Mutations in a nanobody designed against an EFTu/EF1A C-terminal domain protein

The target is a translation elongation factor EFTu/EF1A C-terminal domain-containing protein from Gammaproteobacteria.

Target sequence: MNNQREPDVEALVTYLSTEDGGRKSAMYEGFSPNHLVRDDYLTSGRHEFLDKDVVYPGDTVRVNVWFITPGVYPNTLWVGREISVQEAGHVIGTAGITKIYNKVLEKSS

Starting nanobody (VHH), numbered sequentially along the chain: EVQLVESGGGLVQAGESLRLSCAASGSLGRIAIAGWYRQPPGKQREGVAAIFMSGRTEYAESVKGRFAISKANAKNTVYLQMNSLRPEDTAVYYCKVSTGYGNYWGQGTQVTVSS

Computed backbone of the complex, before any changes:
């Protein structure tokens, strides 16, 4: 099973349309863009689309995310936080965090 | 080439308000994220407020309830309403706008709050 551990977060992701500078092609299971989890830190994470099999530029979709190294940036996220989703050095969307499963990422309050 | 220009900074007394504007000289495309950052004297630049495509906003704890970010997409303009200003809000304020075509920074505007 590719998703043996829980996702790190659930997010509502809005992908920019192609006209707005987003991707030119559809996105499928396994899509692994970068996320700006800190002002100075981009990290890859795999997107699992919860409501669709294929996602197009311009879509808004619920997404589970598995970050590649969540222990490296602890206390960076909270429910309601919005972060950029990036590919090849430019923004392709934004992710609004709706749930945090991996508590290492959750900012203590 | 597209430039961001901040305006609305200046010298004010503690407790007063200022409204900062950040306007683009041309088209940026759809704003994915816009934000305000500030650099207090002798300190590193820090995030102040952000507004996202969804319309959701985010604020530093030190400014929650006092500052409000907004945008006018048709004008490619981002605003920061700063109420109940305090001397510790003294800083150069920068806007940043991110689109699918790039990241853009303004040159900064000075805000000075005297006691």
């Amino acid at each position: 099973m590719n998703n043996q551990r829980e996702p790190d977060v659930e997010a509502l992701v809005t992908y920019l349309s192609t006209e707005d500078g987003g991707r030119k092609s559809a996105m499928y299971e396994g899509f692994s863009p970068n996320h700006l989890v800190r002002d100075d830190y981009l990290t890859s994470g795999r997107h699992e689309f919860l409501d669709k099999d294929v996602v197009y530029p311009g879509d808004t979709v619920r997404v589970n995310v598995w970050f590649i190294t969540p222990g490296v940036y602890p206390n960076t996220l909270w429910v309601g936080r919005e972060i950029s989703v990036q590919e090849a050095g430019h923004v392709i969307g934004t992710a609004g965090i709706t749930k945090i499963y991996n508590k290492v990422l959750e900012k203590s309050s | 080439e597209v430039q961001l220009v901040e305006s609305g900074g200046g010298l004010v007394q503690a407790g007063e308000s200022l409204r900062l504007s950040c306007a683009a000289s041309g088209s940026l495309g759809r704003i994915a994220i816009a934000g305000w950052y500030r650099q207090p004297p002798g300190k590193q630049r820090e995030g102040v407020a952000a507004i996202f495509m969804s319309g959701r906003t985010e604020y530093a704890e030190s400014v929650k309830g006092r500052f409000a970010i907004s945008k006018a997409n048709a004008k490619n303009t981002v605003y920061l309403q700063m109420n109940s200003l305090r001397p510790e809000d003294t800083a150069v304020y920068y806007c940043k706008v991110s689109t699918g075509y790039g990241n853009y920074w303004g040159q900064g505007t000075q805000v000075t709050v005297s006691s």

All structures and binding effects described here are computed predictions, not measurements.

With the starting nanobody as the template, the first mutant carries S54K in CDR2, replacing a serine that hydrogen bonds to target E82. Grafting S54K onto the template greatly loosens its predicted grip on the target. No reliable pose emerges. Although lysine complements the charge of glutamate, it may be too long for a site where a short hydroxyl side chain already reaches its partner.

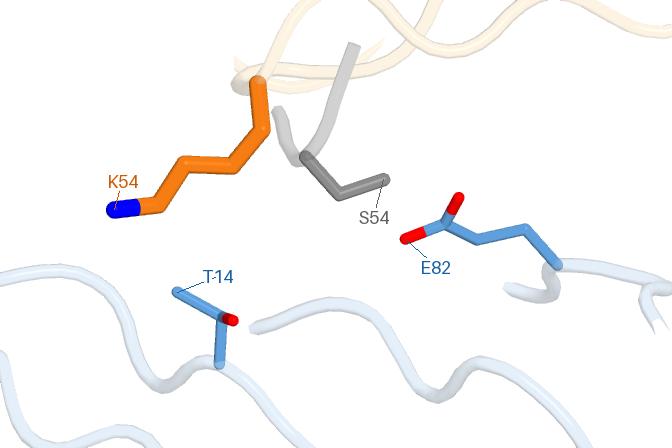
S54K near target T14 and E82, with the old side chain in gray, the new one in orange and target residues in blue. The close-ups each come from a single predicted structure, whose polar contacts are dashed; the text counts only contacts that most of the models share.

R30S shortens a CDR1 arginine that lies against target D20. The mutation appears highly detrimental to predicted binding. The nanobody has no well-defined placement, perhaps because serine offers neither the reach nor the positive charge that suits this acidic loop residue.

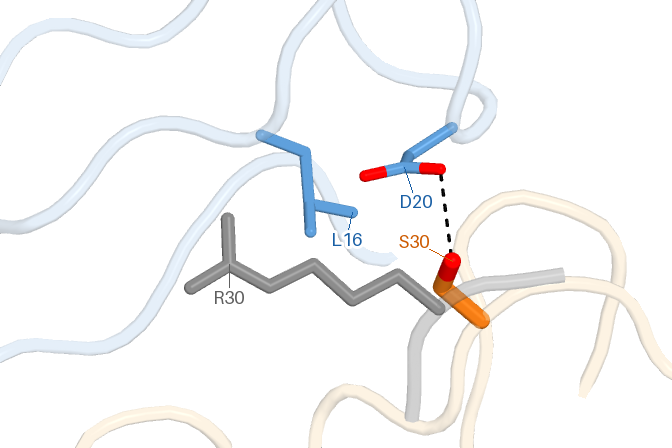
R30S beside target L16 and D20.

I33K puts a charge in CDR1, where isoleucine rests on the target strand residues S84 and T94. The mutant is predicted to bind far less tightly than the template. Its contacts are uncertain, but a likely cost is that lysine must shed water against two uncharged side chains.

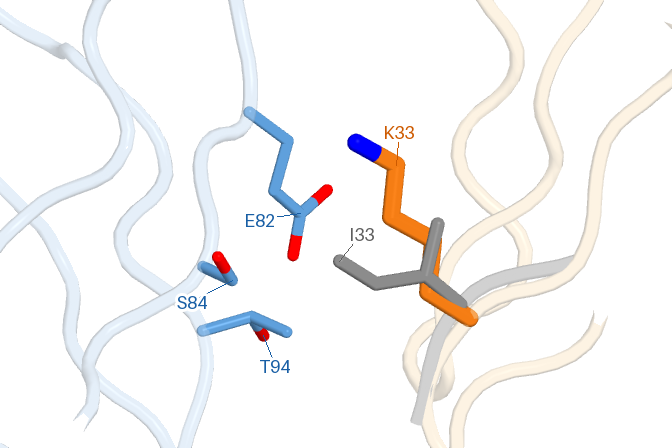
I33K laid onto the template's pose, with target E82, S84 and T94.

The next mutant combines A32R and I33S in CDR1 with F52D in CDR2. On the target, the alanine touches L16, the isoleucine S84 and T94, and the phenylalanine E82. Together the mutations sharply weaken the modelled grip, leaving no dependable pose. Three nonpolar side chains become polar or charged, and the new aspartate may repel target E82, but their effects cannot be separated.

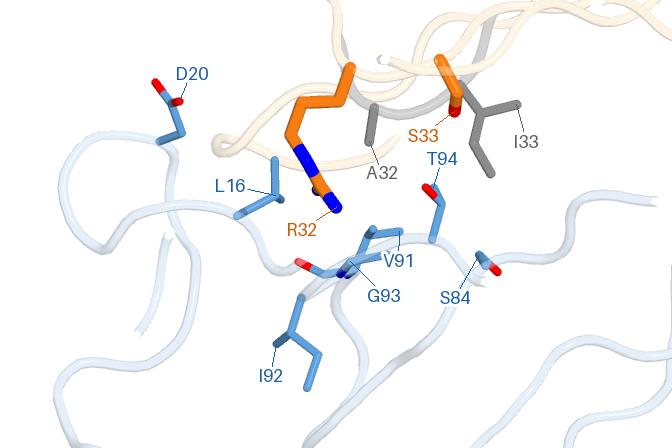
A32R and I33S laid onto the template's pose, with target residues including L16, S84 and T94.

S54D exchanges the CDR2 hydroxyl that bonds to target E82 for a carboxylate. It appears detrimental to computed binding, though less severely than S54K. The bound position is unresolved. Aspartate ordinarily cannot donate a hydrogen bond to glutamate and shares its charge, which plausibly explains the loss.

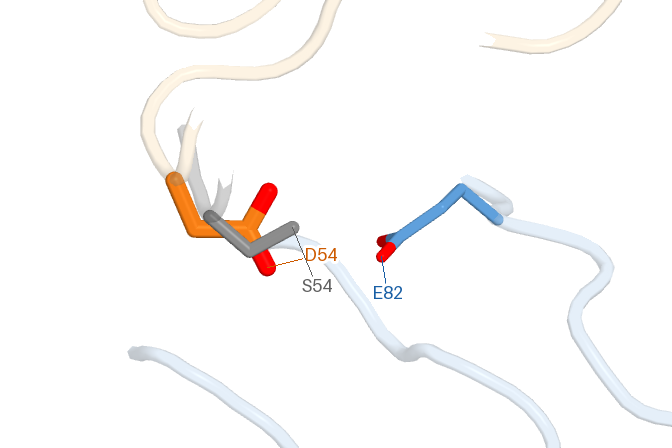
S54D next to target E82.

R30Y, I33T and S54T together alter the arginine on target D20, the isoleucine on target S84 and T94, and the serine bonded to target E82. The resulting complex is expected to be much weaker than that of the template, which remains the starting design. No convincing pose is found. Lost charge at binder position 30, added polarity at 33 or extra bulk at 54 could each contribute.

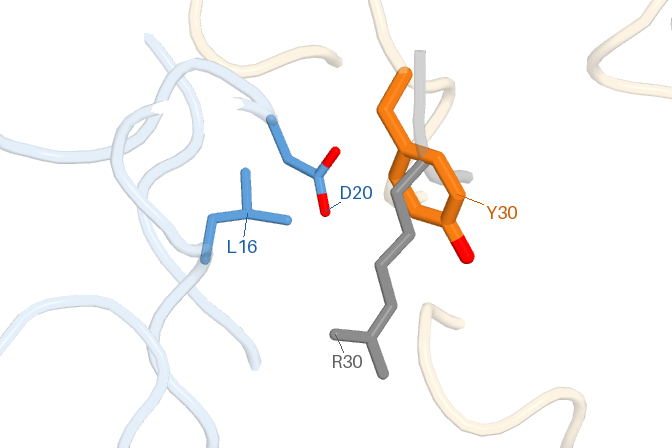
R30Y with target L16 and D20.

F52K replaces the CDR2 ring that lies against target E82 with a flexible, positive side chain. Adding it improves the predicted grip, and this mutant becomes the template. K52 still lies along target E82 and hydrogen bonds to its backbone. Binder R30 gains a salt bridge with target D20, and the backbone of binder M53 bonds to target E82. These polar gains seem to outweigh the costs: binder K52 and K64 approach the like charges of target R81 and K107, respectively, while binder I33 loses its packing with target S84 and binder M53 with target T14.

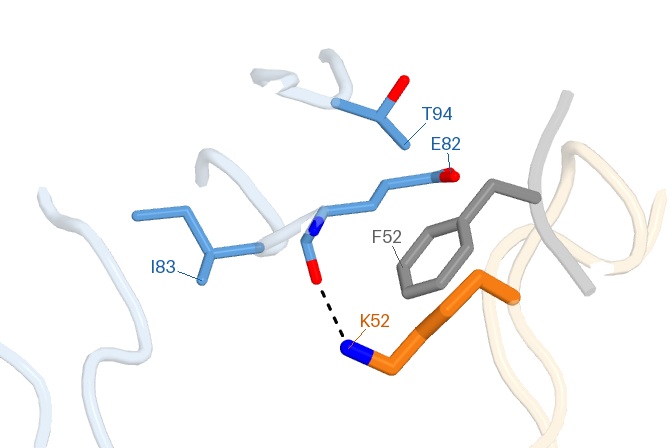
F52K among target E82, I83 and T94.

S54T, now made alone, adds a methyl group to the side chain that bonds to target E82. It appears strongly detrimental to predicted binding, and the mutant cannot be placed with confidence. Since the hydroxyl survives, the branch may fit poorly among this template's neighbouring residues, which include K52 and R56.

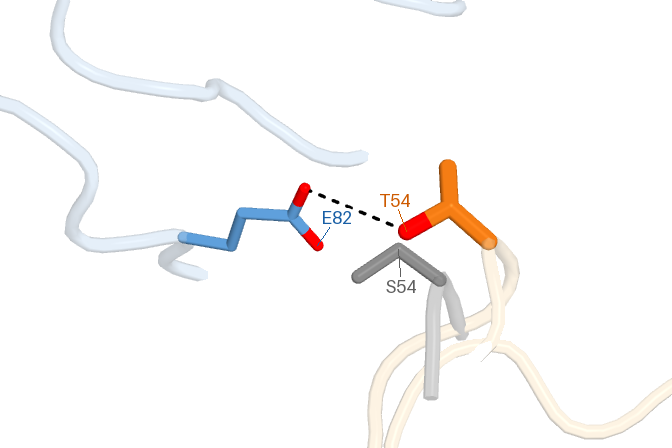
S54T beside target E82.

R56V substitutes a small nonpolar residue for a CDR2 arginine that only grazes target G80 and E82. The mutant is predicted to bind more tightly and becomes the template, carrying F52K with it. V56 touches the same residues just as lightly, so the benefit is probably indirect. Binder Y37 gains a hydrogen bond to target D39, binder M53 regains target T14, and the backbone of binder S54 bonds to target E82. In CDR3, T99 and N103 lose hydrogen bonds to the backbones of target V91 and G89. A shorter side chain may let CDR2 settle more closely.

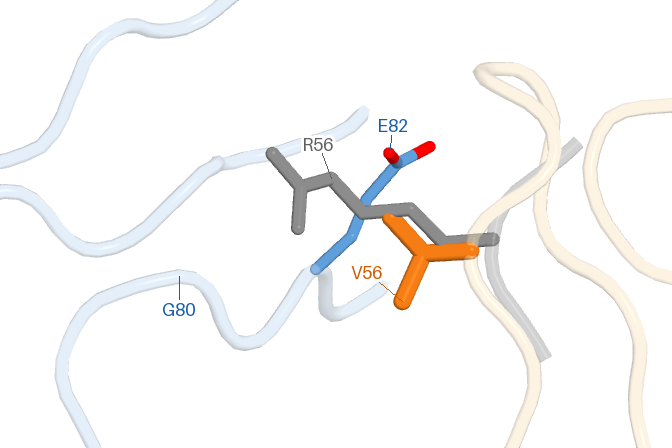
R56V with target G80 and E82.

E58D, S98G and G102A are introduced together. In CDR2, E58 rests against target W78 and forms a salt bridge with target R81, while S98 and G102 in CDR3 brush target V91 and H90. Grafting the set onto the template greatly loosens its computed grip, and no stable placement is identified. Aspartate keeps the charge but may fall short of the glutamate's partners. Moving a glycine within CDR3 could equally disturb that loop.

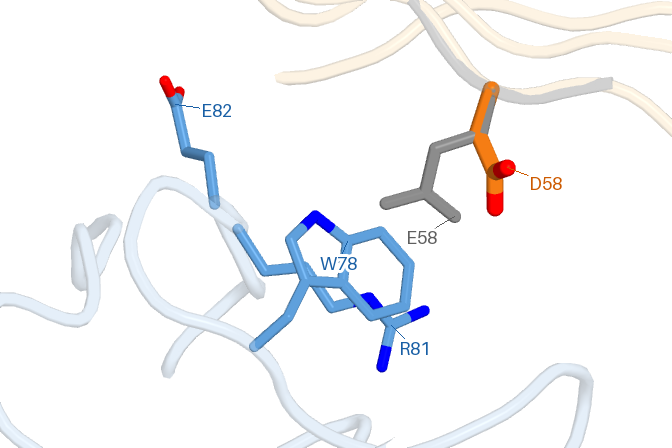
E58D laid onto the template's pose, with target W78, R81 and E82.

N103D makes an acid of a CDR3 asparagine that has only marginal contact with target G89. It appears inconsequential for predicted binding and is not carried forward. D103 makes no persistent contact with the target, consistent with a peripheral position that can accommodate the charge.

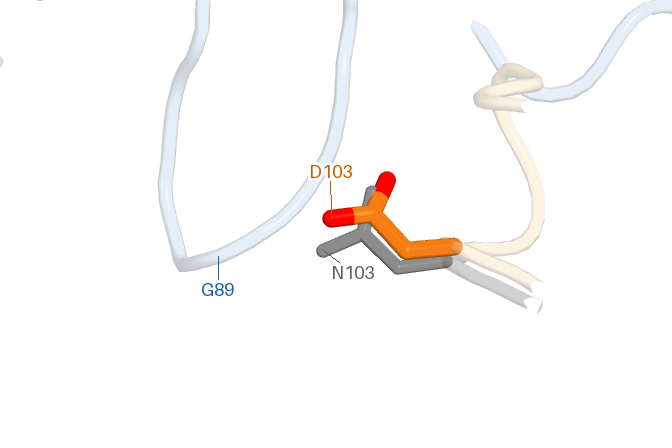
N103D near target G89.

A32W in CDR1 joins T99Y and G102N in CDR3. In this template the alanine sits against target V91, the threonine skims the same residue, and the glycine lightly touches target H90. The modelled complex is far weaker than the template's and has no trustworthy pose. All three residues grow, so crowding is a reasonable explanation, although no single mutation can be blamed.

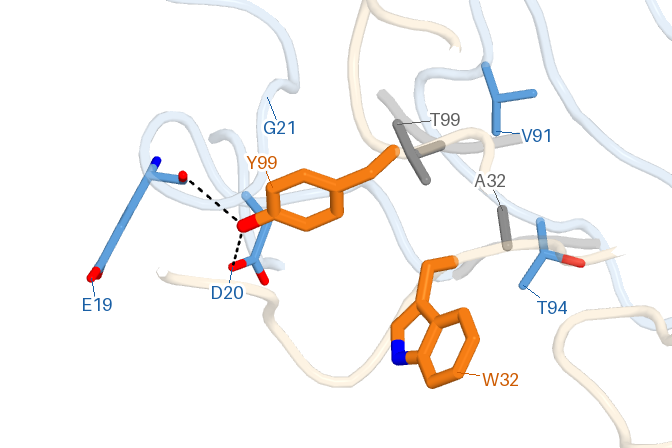
A32W and T99Y with target E19, D20, G21, V91 and T94.

Y101S removes a CDR3 ring that lies across the target loop at E19, D20 and G21, and whose hydroxyl bonds to the E19 backbone. The mutation substantially weakens the predicted grip. S101 merely grazes target H90, and binder Y37 loses its bond to target D39. New packing of binder M53 on target L16 and a backbone bond between binder T99 and target V91 do not compensate. Serine is probably too short to cover the loop.

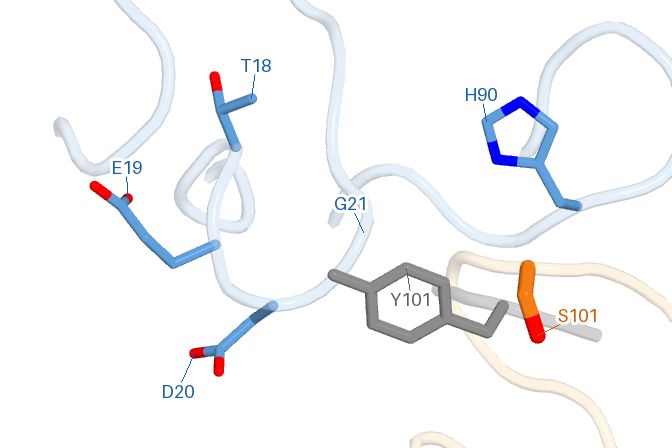
Y101S with target T18 to G21 and H90.

I33K is next made in the template carrying F52K and R56V, where the CDR1 isoleucine contacts target S84. It again appears highly detrimental to computed binding, with no reliable pose. The same result in two backgrounds suggests that the site itself is unsuited to a long, charged side chain.

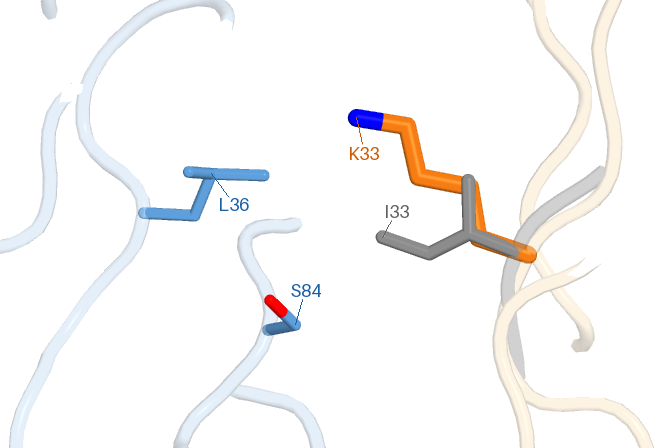
I33K laid onto the template's pose, with target L36 and S84.

T99H places an imidazole ring in CDR3, where threonine makes only glancing contact with target V91. The mutant is expected to bind far less tightly than the template. Its pose is undetermined, and the slight original contact does not explain so large a loss. Threonine may support the loop's shape, or a ring may not fit, and either would agree with the mutant containing T99Y.

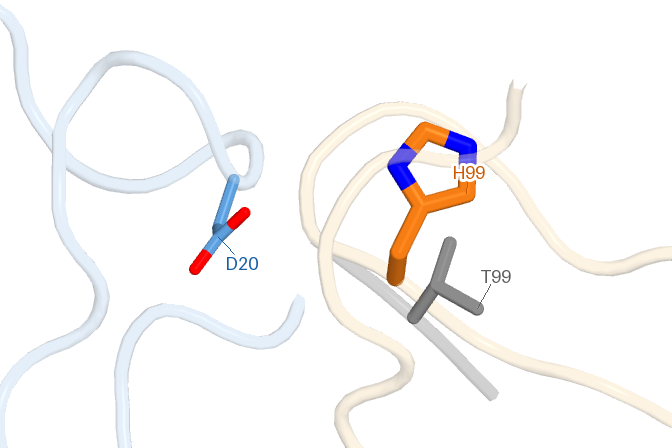
T99H near target D20.

Y101R puts a positive side chain in place of the tyrosine that covers target E19, D20 and G21 and bonds to the loop's backbone. Grafting it onto the template loosens the predicted grip, though less than Y101S does. R101 only brushes target E19 and D20. Opposite charge therefore seems a poor substitute for a flat ring against this loop.

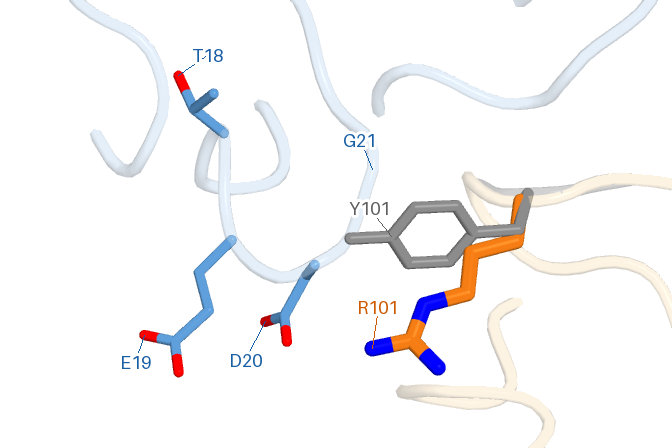
Y101R beside target T18, E19, D20 and G21.

V56T, S98Q and Y101F change the valine that skims target G80 and E82, the serine that skims target V91, and the tyrosine on target E19 to G21. The combination appears inconsequential for modelled binding, and the template is retained. T56 hydrogen bonds to target E82, and Q98 lightly touches target L36, Q86 and V91. F101 loses the bond to target E19 but stays against D20 and G21. This suggests that the ring matters more than its hydroxyl, although the other mutations could mask a loss.

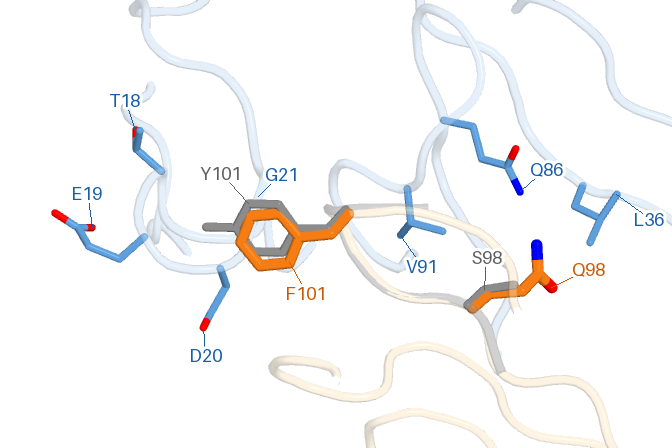
Y101F and S98Q with target T18 to G21, L36, Q86 and V91.

I33V, K52F and S54T are then combined. The isoleucine contacts target S84, the lysine lies along target E82 and bonds to its backbone close to target R81, and the serine bonds to E82 through both side chain and backbone. The mutant is predicted to bind more tightly than the template and replaces it. F52 lies against target E82, I83 and T94 without placing a like charge near R81. T54 keeps a side-chain bond to target E82 and also packs against it, while V33 has no lasting target contact. Binder M53 adds target L16 and G93, and binder Y101 bonds to the backbone of target G21. Binder A32 and Y37 lose their contacts with target V91 and D39, respectively.

Broader CDR2 packing may explain the gain, but no mutation can be credited alone. F52K is favorable in the starting design and S54T is unfavorable directly after it, so the preferences at these positions seem to depend on their neighbours, possibly including V33 and V56.

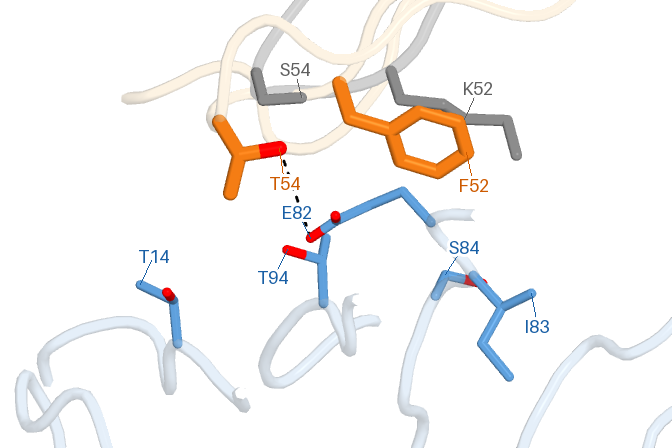
K52F and S54T among target T14, E82, I83, S84 and T94.

This last mutant is the best design overall, with a confidently modelled interface and far better predicted binding than the start. It carries I33V, S54T and R56V, with position 52 restored to phenylalanine.

Final sequence: EVQLVESGGGLVQAGESLRLSCAASGSLGRIAVAGWYRQPPGKQREGVAAIFMTGVTEYAESVKGRFAISKANAKNTVYLQMNSLRPEDTAVYYCKVSTGYGNYWGQGTQVTVSS

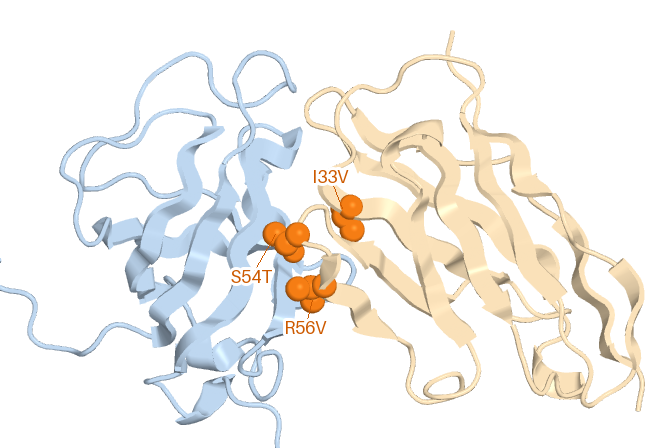
The final complex, with the target in pale blue, the binder in pale orange and side chains that differ from the start as orange spheres.

The predictions favor a binder whose CDR2 covers the target's strands, centered on target E82. Binder position 52 suits a side chain that can lie along that glutamate, either phenylalanine or lysine according to context, while M53 supplies nonpolar contact with target T14, L16, G93 and T94. Position 54 favors a small hydroxyl donor, with threonine succeeding only alongside V33, F52 and V56. At position 56, valine is preferred to arginine. Binder E58 meets target W78 and R81, although its contribution is never isolated.

At the target's E19 to G21 loop, the predictions favor an aromatic ring at binder position 101 and arginine at position 30 against target D20. The backbone of binder G100 adds a hydrogen bond to target H90, and position 33 does best with isoleucine or valine. The changes to avoid are a charge of either sign at 54, lysine at 33, serine at 30, loss of the ring at 101 and a ring at 99. Although the site is acidic, added positive charge is not generally rewarded, and the predictions appear to favor side chains that first fit its shape.